Notes on a three-helix minibinder against ribosomal protein S3Ae

The target was 30S ribosomal protein S3Ae from a Candidatus Woesearchaeota archaeon, a protein of the small ribosomal subunit; the chain used may be one domain of it. The binder was a 64-residue minibinder. Structures and outcomes alike were computed, not measured, and real binding may differ.

Target sequence: MAVQSLQKKGRKKWYTISSTSHFKEKSLGETMAYEPENLIGRTVNVSMSNLTGNLRMQNVRINFKIKEVKDNTAFTEIVGYEVSPSHVRRIVRAGRDRVDVSLLKKTKDGVKVRVKPLLLTRFNTHKSARRDLKKKCEEFFDKLLKNLDYTTFVSELISNKVHVEMKQFLNKTYPLGGVEIRAMKKIEK

Starting binder sequence: GAEEFIKKMKEIAEKMKKEDGEVDLIEYFSNFYSYAEEYGVNDLSEEQDFAAELLKFLEELKKQ

Co-folded model of the target and the binder:
């Protein structure tokens, strides 16, 4: 056995972690690894405020996962979107019903996603209205994701376009005081 | 007020379209939340209604 293979496993090298096109490949920082393949699958959780430079956007965190390393750059994909629990508590109000939904759906390009919409009714509601809202919310995401690739869905989620369209769709059934997407997660196989 | 907020956001959209050729929604809504706070728009329902109005404006602007 060559001495080199035992004593010189390699030096740790610096790699720049790149975000996605959603954020114009803004750097997420640097990390070290002995081999580039050791970086694959590592995740970085970043506040939207850090990504956009807007402190007002601290309520949302984005989870990036390293998918590929080329040269000294680790390229990522977005695998998660979360809203802080404190923001959720702030938007819930007395005299309204909170409807939590959890949906597992596929995008147009076959990516499975877990989405957790949060619906706030304008007035107190009975159980049948809440059940109908959950069903209509599922219909909304069925229609939405049938027509969107994952990358585009994430862009619309981050820009709140999903929130606006969801509220408009559901308001036809029952008046809402607001909507939120508490979480989205890419489901991997 | 609300009227000044909407006017400001429309001005920003027009500036972005002129300078960049398009309105990047992620950047636009970053500005939205900053100016919403500045102009006292704090209610979730109100914010989402204004966002809907501005998205409609952006669609109209895109046709130009």
């Amino acid at each position: 056995m060559a001495v080199q293979s035992l004593q010189k496993k390699g030096r740790k090298k610096w790699y720049t972690i790149s975000s996605t096109s959603h954020f114009k490949e803004k750097s997420l920082g640097e990390t070290m690894a002995y081999e580039p393949e050791n970086l694959i699958g590592r995740t970085v959780n970043v506040s939207m405020s850090n990504l956009t430079g807007n402190l007002r956007m601290q309520n949302v965190r984005i989870n990036f996962k390293i998918k590929e390393v080329k040269d000294n750059t680790a390229f990522t994909e977005i695998v998660g979107y979360e809203v802080s629990p404190s923001h959720v508590r702030r938007i819930v109000r007395a005299g309204r019903d909170r409807v939590d939904v959890s949906l597992l759906k596929k995008t147009k390009d076959g990516v499975k996603v877990r989405v957790k919409p949060l619906l706030l009714t304008r007035f107190n509601t009975h159980k049948s209205a809440r059940r109908d809202l959950k069903k209509k919310c599922e219909e909304f995401f069925d229609k939405l994701l049938k027509n969107l690739d994952y990358t585009t869905f994430v862009s619309e989620l981050i820009s709140n376009k999903v929130h606006v369209e969801m509220k408009q769709f559901l308001n036809k059934t029952y008046p809402l005081g607001g909507v939120e997407i508490r979480a989205m997660k890419k489901i991997e196989k | 007020g609300a009227e000044e907020f909407i006017k400001k956001m429309k001005e920003i959209a027009e500036k972005m379209k002129k300078e960049d050729g398009e309105v990047d929604l992620i950047e636009y809504f970053s500005n939205f939340y900053s100016y919403a706070e500045e102009y006292g728009v704090n209610d979730l329902s109100e914010e989402q209604d204004f966002a809907a109005e501005l998205l409609k404006f952006l669609e109209e602007l895109k046709k130009q």

The starting design was modelled with its second and third helices against the target. On helix 2, binder Ile26 sat against target His22 and Ile158, Glu27 paired its charge with target Lys24, and Phe29 lay on target Ser159. Further along, Ser30 and Ser34 hydrogen-bonded to target Asn54, while Tyr33 and Glu37 lay over target Arg56. On helix 3, Leu44 filled a spot beside target Ile91 and Gly178, Ser45 and Gln48 bonded to the target strand around Gly177 and Val179, Asp49 faced target Lys167, and Leu55 rested on target Lys161 and Val164. Each trial below altered the best design so far, called the current lead.

Trial 1 was p.Phe29Tyr, on helix 2. With this change in place, predicted binding to the target was about the same as for the current lead, which stayed as it was. Phe29 had rested on target Ser159; Tyr29 kept that contact and also reached target Asn160. The two side chains share an aromatic ring, which probably explains why so little changed. The added hydroxyl brought no predicted gain.

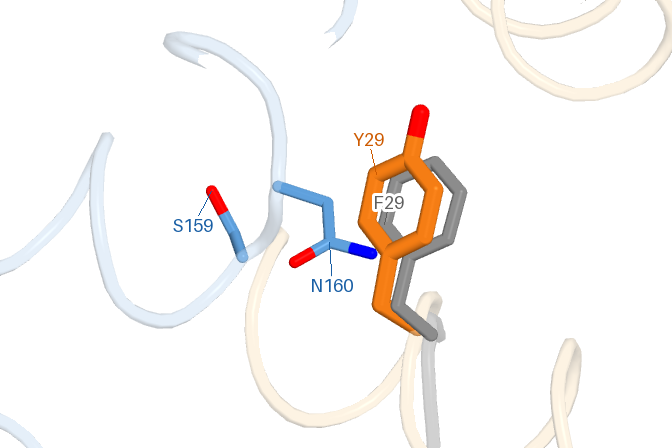
Close-up of p.Phe29Tyr with the old side chain in gray, the new one in orange and target residues Ser159 and Asn160 in blue. Throughout, dashed lines are the polar contacts of just the one model drawn; the discussion ignores those that don't recur across predictions.

Trial 2 was p.Tyr33Gln, also on helix 2. Our model estimated that this change boosted binding, and the variant became the current lead. Tyr33 had lain across target Arg56 and Met57 and hydrogen-bonded to target Asn160. Gln33 made only light contact with Met57 and Asn160, and the charge pair between binder Glu47 and target Arg56 was absent from the new model. On contacts alone the change looks like a loss, so they do not explain the predicted gain.

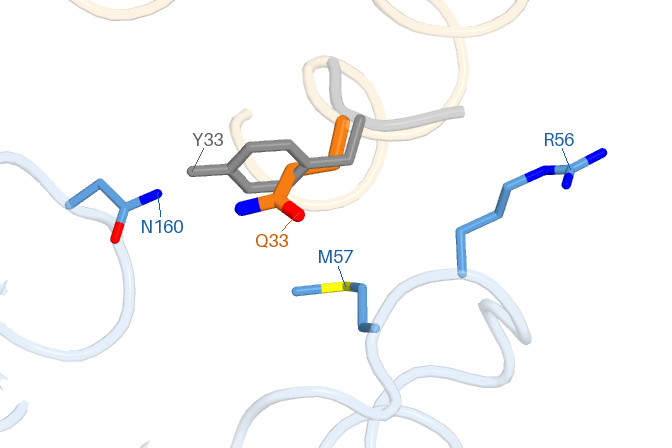
Close-up of p.Tyr33Gln with target residues Arg56, Met57 and Asn160.

Trial 3 was p.Lys63Asn, near the end of helix 3. The computed annotation for this change was affinity-neutral, and the current lead was kept. Lys63 had no steady contact with the target, and neither did Asn63. Swapping a charged side chain for a shorter polar one probably mattered little because nothing on the target was touching it.

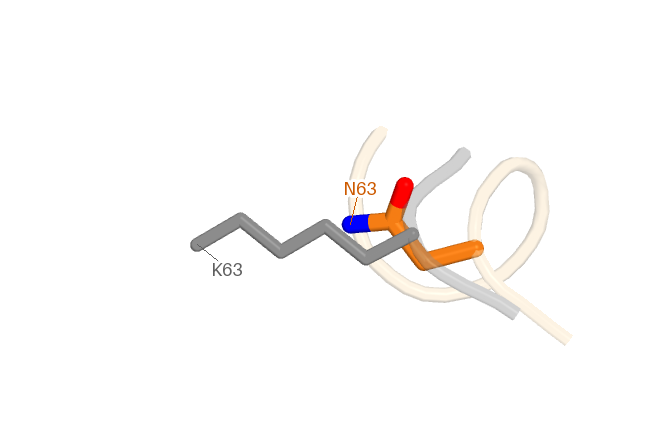
Close-up of p.Lys63Asn, where no target residue is close enough to be drawn.

Trial 4 was p.Asp24Glu + p.Leu55Ala + p.Lys56Arg. Predicted engagement of the target by this variant waned sharply, and the current lead was kept. Asp24, in the loop before helix 2, had only grazed target Lys24, and Lys56 had no steady contact. Leu55 had been the substantial one, resting on target Lys161 and Val164. The model could not place the variant reliably, so there were no new contacts to compare. Alanine's smaller side chain may have left that patch poorly covered, but the three changes were not tested apart.

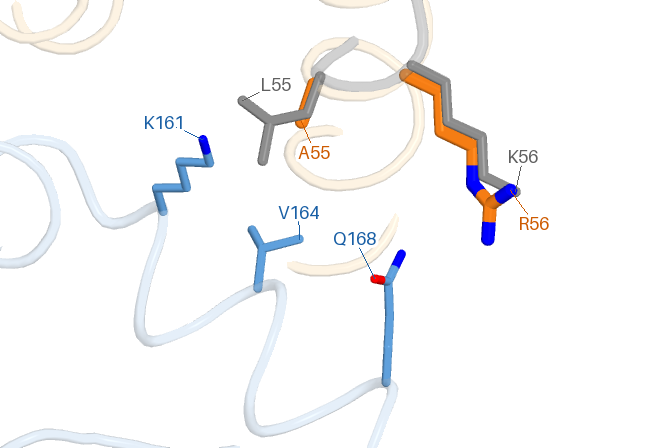
Close-up of p.Leu55Ala and p.Lys56Arg from this trial, with target residues Lys161, Val164 and Gln168.

Trial 5 was p.Gln48Ile, on helix 3. With this change engineered into the binder, the target was predicted to find it a much looser partner, so the current lead was kept. The Gln48 side chain had lain on target Lys167 and hydrogen-bonded to the backbone of target Val179. Isoleucine is nonpolar and cannot make that hydrogen bond, which is a likely reason for the drop. The variant's own placement was too uncertain to read contacts from.

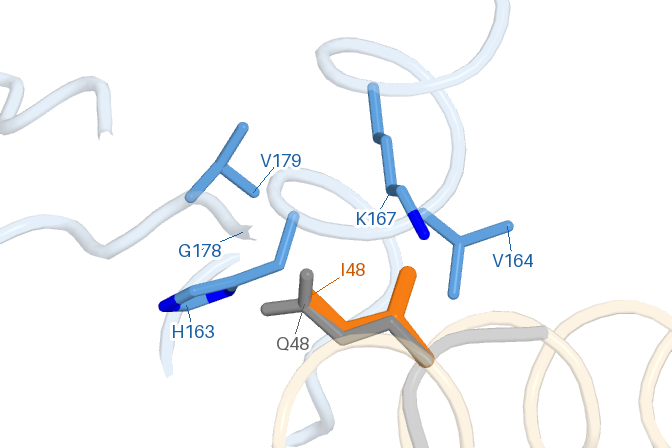
Close-up of p.Gln48Ile with target residues His163, Val164, Lys167, Gly178 and Val179.

Trial 6 was p.Leu25Arg + p.Ile26Met + p.Gln33Asn, all on helix 2. With these changes in place, predicted binding to the target was far weaker than for the current lead, which was kept. Before, Ile26 had sat against target His22 and Ile158, while Leu25 made slight contact with target Ser159 and Lys161, and Gln33 with Met57 and Asn160. No trustworthy arrangement emerged for the variant. Arg25 would have brought positive charge close to target Lys161, a plausible source of trouble, though the trial cannot separate it from the other two changes.

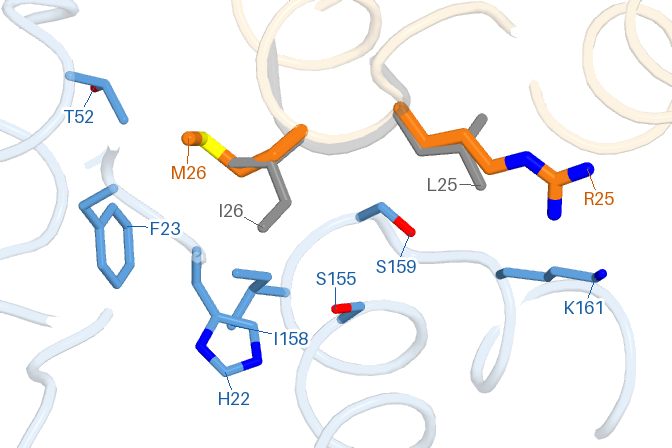
Close-up of p.Ile26Met and p.Leu25Arg from this trial, with target residues His22, Phe23, Thr52, Ser155, Ile158, Ser159 and Lys161.

Trial 7 was p.Ile26Arg. Our model estimated that this change strongly diminished binding, and the current lead was kept. Ile26 had been lodged against target His22 and Ile158. Arginine is long and charged, and it probably fared badly where a nonpolar side chain had met nonpolar Ile158. The model again gave no dependable position for the altered binder.

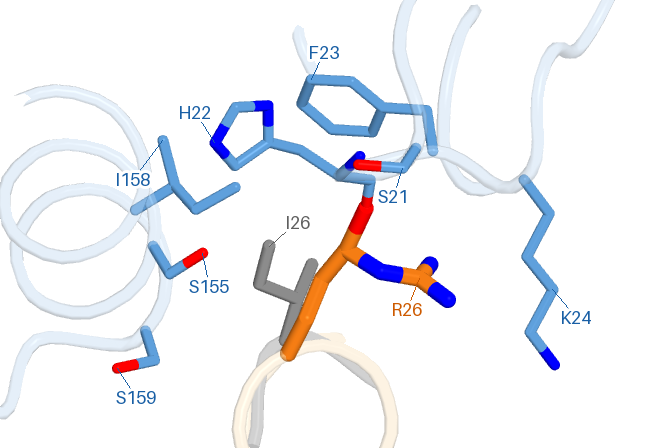
Close-up of p.Ile26Arg with target residues Ser21, His22, Phe23, Lys24, Ser155, Ile158 and Ser159.

Trial 8 was p.Ser30Pro, in helix 2. The computed annotation for this change was strongly affinity-reducing, and the current lead was kept. In that lead, Ser30 touched target Thr52 and Met57 and hydrogen-bonded to target Asn54 through both its side chain and its backbone. Proline fits poorly within a helix, so it may have disturbed the segment that carried these contacts. No reliable pose was found to show where Pro30 went.

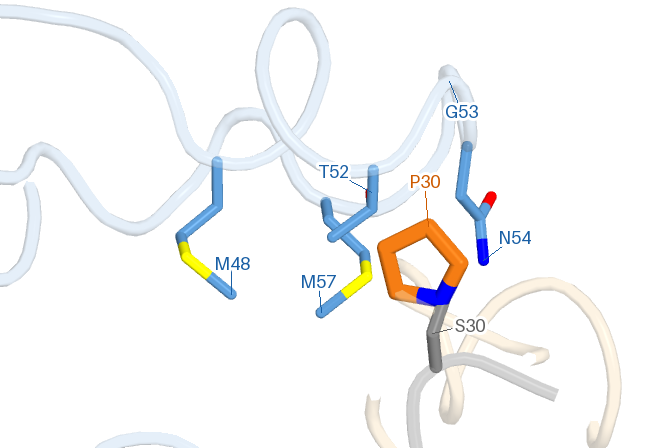
Close-up of p.Ser30Pro, with the variant laid onto the earlier design's pose, and target residues Met48, Thr52, Gly53, Asn54 and Met57.

Trial 9 was p.Ser30Val, at the same position. Predicted engagement of the target by this variant intensified greatly, and it became the current lead. Val30 gave up the side-chain hydrogen bond to target Asn54 but kept the backbone one, and it lay against Thr52, Asn54 and Met57. Valine's larger nonpolar side chain probably suited the neighborhood of Met57 better than serine's small polar one. Elsewhere, binder Asp43 switched its charge pairing from target Arg96 to Arg93.

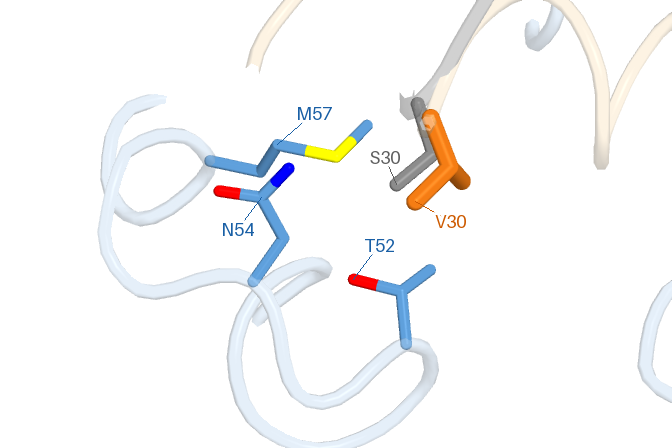
Close-up of p.Ser30Val with target residues Thr52, Asn54 and Met57.

Trial 10 was p.Asp49Asn, on helix 3. With this change engineered into the binder, the target was predicted to find it an essentially unchanged partner, and the current lead was kept. Asp49 had formed a salt bridge with target Lys167. Asn49 has no charge, and it only brushed that lysine. The salt bridge therefore seems to have added little to predicted binding in this setting. Asp43 paired with Arg96 again instead of Arg93.

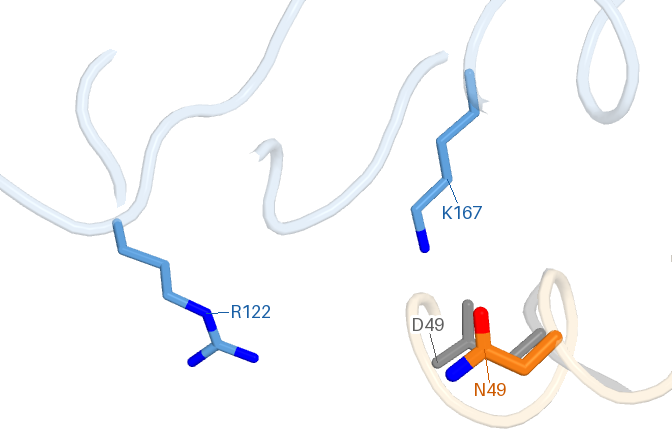
Close-up of p.Asp49Asn with target residues Arg122 and Lys167.

Trial 11 was p.Ser45Tyr, at the start of helix 3. With this change in place, predicted binding to the target was weaker than for the current lead, which was kept. Ser45 had hydrogen-bonded to target Lys167 and to the backbone of target Gly177. Tyr45 lost those bonds, lying instead on Arg93, Arg96 and Gly177 with a hydrogen bond to Arg96. Binder Leu44 also came away from target Gly178. The large ring was probably too bulky for a spot that serine had filled neatly.

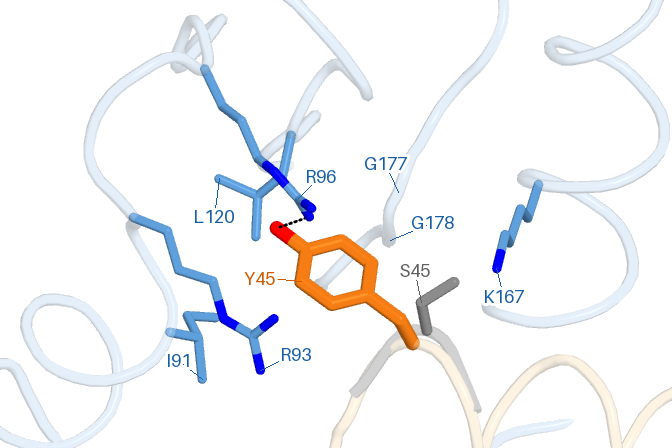
Close-up of p.Ser45Tyr with target residues Ile91, Arg93, Arg96, Leu120, Lys167, Gly177 and Gly178.

Trial 12 was p.Gln48Tyr. Our model estimated that this change greatly diminished binding, and the current lead was kept. Tyr48 still hydrogen-bonded to the backbone of target Val179, and it touched more of the target than Gln48 had, adding Val164 and Gly178 to Lys167. Contacts nearby were lost, however: Gln33 with Met57, Leu44 with Ile91, and Asp43 with Arg93. Binder Glu59 gained a charge pair with target Lys161. Tyrosine's size may have pushed its neighbors out of place.

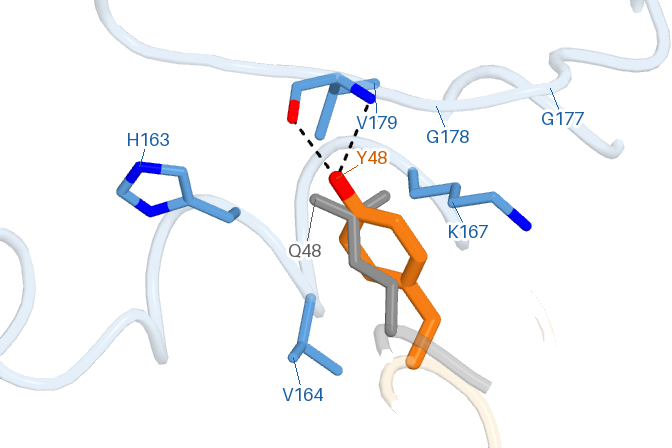
Close-up of p.Gln48Tyr with target residues His163, Val164, Lys167, Gly177, Gly178 and Val179.

Trial 13 was p.Leu25Ile, on helix 2. The computed annotation for this change was affinity-neutral, and the current lead was kept. Leu25 had only skimmed target Ser159 and Lys161, whereas Ile25 settled on Glu156 and Ser159. Both side chains are nonpolar and similar in size, which probably accounts for the even result. The pairing of binder Glu47 with target Arg56 returned in this model without a predicted benefit.

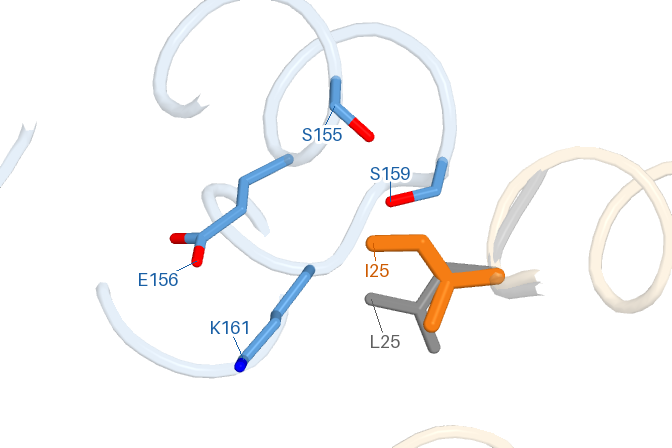
Close-up of p.Leu25Ile with target residues Ser155, Glu156, Ser159 and Lys161.

Trial 14 was p.Ser34Ala, on helix 2. Predicted engagement of the target by this variant persisted unchanged, and the current lead was kept. Ser34 had hydrogen-bonded to target Asn54; alanine cannot do so through its side chain, and it merely grazed that residue. Meanwhile target Arg56 picked up contacts with binder Gln33, Val41 and Glu47. These polar contacts may have made up for the lost one.

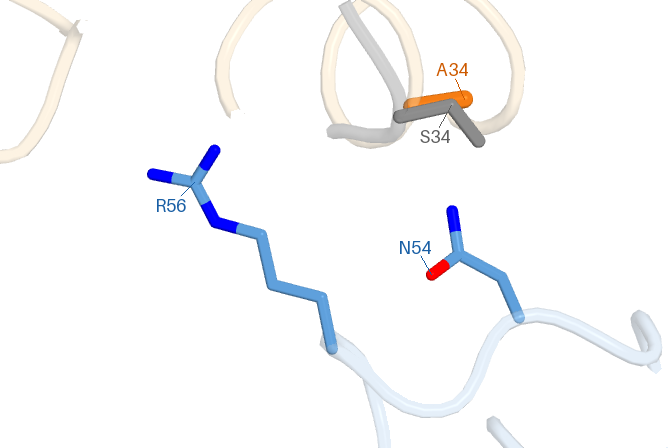
Close-up of p.Ser34Ala with target residues Asn54 and Arg56.

Trial 15 was p.Glu38Lys + p.Leu55Tyr + p.Glu59Asp. With these changes engineered into the binder, the target was predicted to find it a tighter partner, and the variant became the current lead. Position 38 had no steady target contact before or after, and position 59 only grazed target Lys161 both times. Tyr55 kept Leu55's place on target Lys161 and Val164 and added a side-chain hydrogen bond to the backbone of Ser159. That polar addition is a plausible reason for the gain, but the trial did not isolate it.

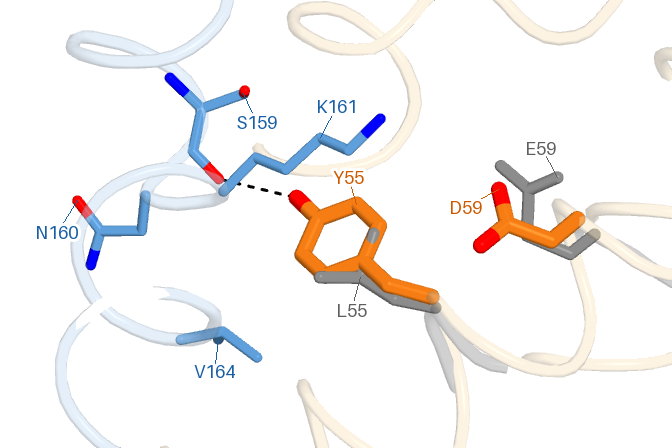
Close-up of p.Leu55Tyr and p.Glu59Asp from this trial, with target residues Ser159, Asn160, Lys161 and Val164.

Trial 16 was p.Ile26Asn, on helix 2. With this change in place, predicted binding to the target was weaker than for the current lead, which was kept. Asn26 still touched target Ile158 and gained a hydrogen bond to the backbone of His22, but it no longer lay against that histidine as Ile26 had. A polar side chain was probably a poorer match for Ile158, and the new bond did not make up for it.

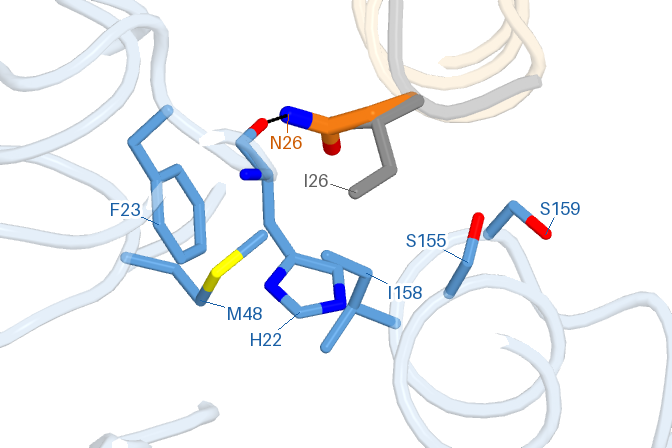
Close-up of p.Ile26Asn with target residues His22, Phe23, Met48, Ser155, Ile158 and Ser159.

The best design overall was the variant from trial 15, which carried p.Ser30Val, p.Tyr33Gln, p.Glu38Lys, p.Leu55Tyr and p.Glu59Asp relative to the start. Its predicted binding was far stronger than the starting design's, and its interface was modelled with confidence.

Final binder sequence: GAEEFIKKMKEIAEKMKKEDGEVDLIEYFVNFQSYAEKYGVNDLSEEQDFAAELYKFLDELKKQ

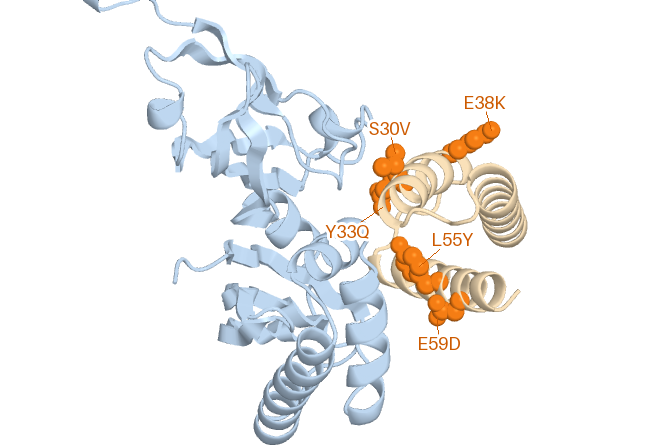
The whole final complex, with the target in pale blue, the binder in pale orange and the side chains that differ from the start as orange spheres.

For this target, the predictions favor a binder whose helix 2 offers nonpolar side chains at two points. Position 26 needs isoleucine against target His22 and Ile158: arginine and asparagine were both predicted to weaken binding, while methionine was tried only alongside other changes. Position 30 favors valine beside Thr52 and Met57, and proline should be avoided there. Glutamine was preferred to tyrosine at position 33, for reasons the contacts leave open.

On helix 3, the predictions favor keeping glutamine at position 48, where it meets Lys167 and the backbone of Val179; both isoleucine and tyrosine were predicted to be much worse. Position 45 suits a small polar serine better than a bulky tyrosine. At position 55, a large side chain that covers Lys161 and Val164 looks sensible, and tyrosine can also bond to the backbone of Ser159, but the evidence on both alanine and tyrosine comes from combined changes.

Other positions were more forgiving. Tyrosine at 29, isoleucine at 25, alanine at 34, asparagine at 49 and asparagine at 63 left predicted binding about level, so a single hydrogen bond or salt bridge at this surface may count for less than a good fit at positions 26, 30 and 48.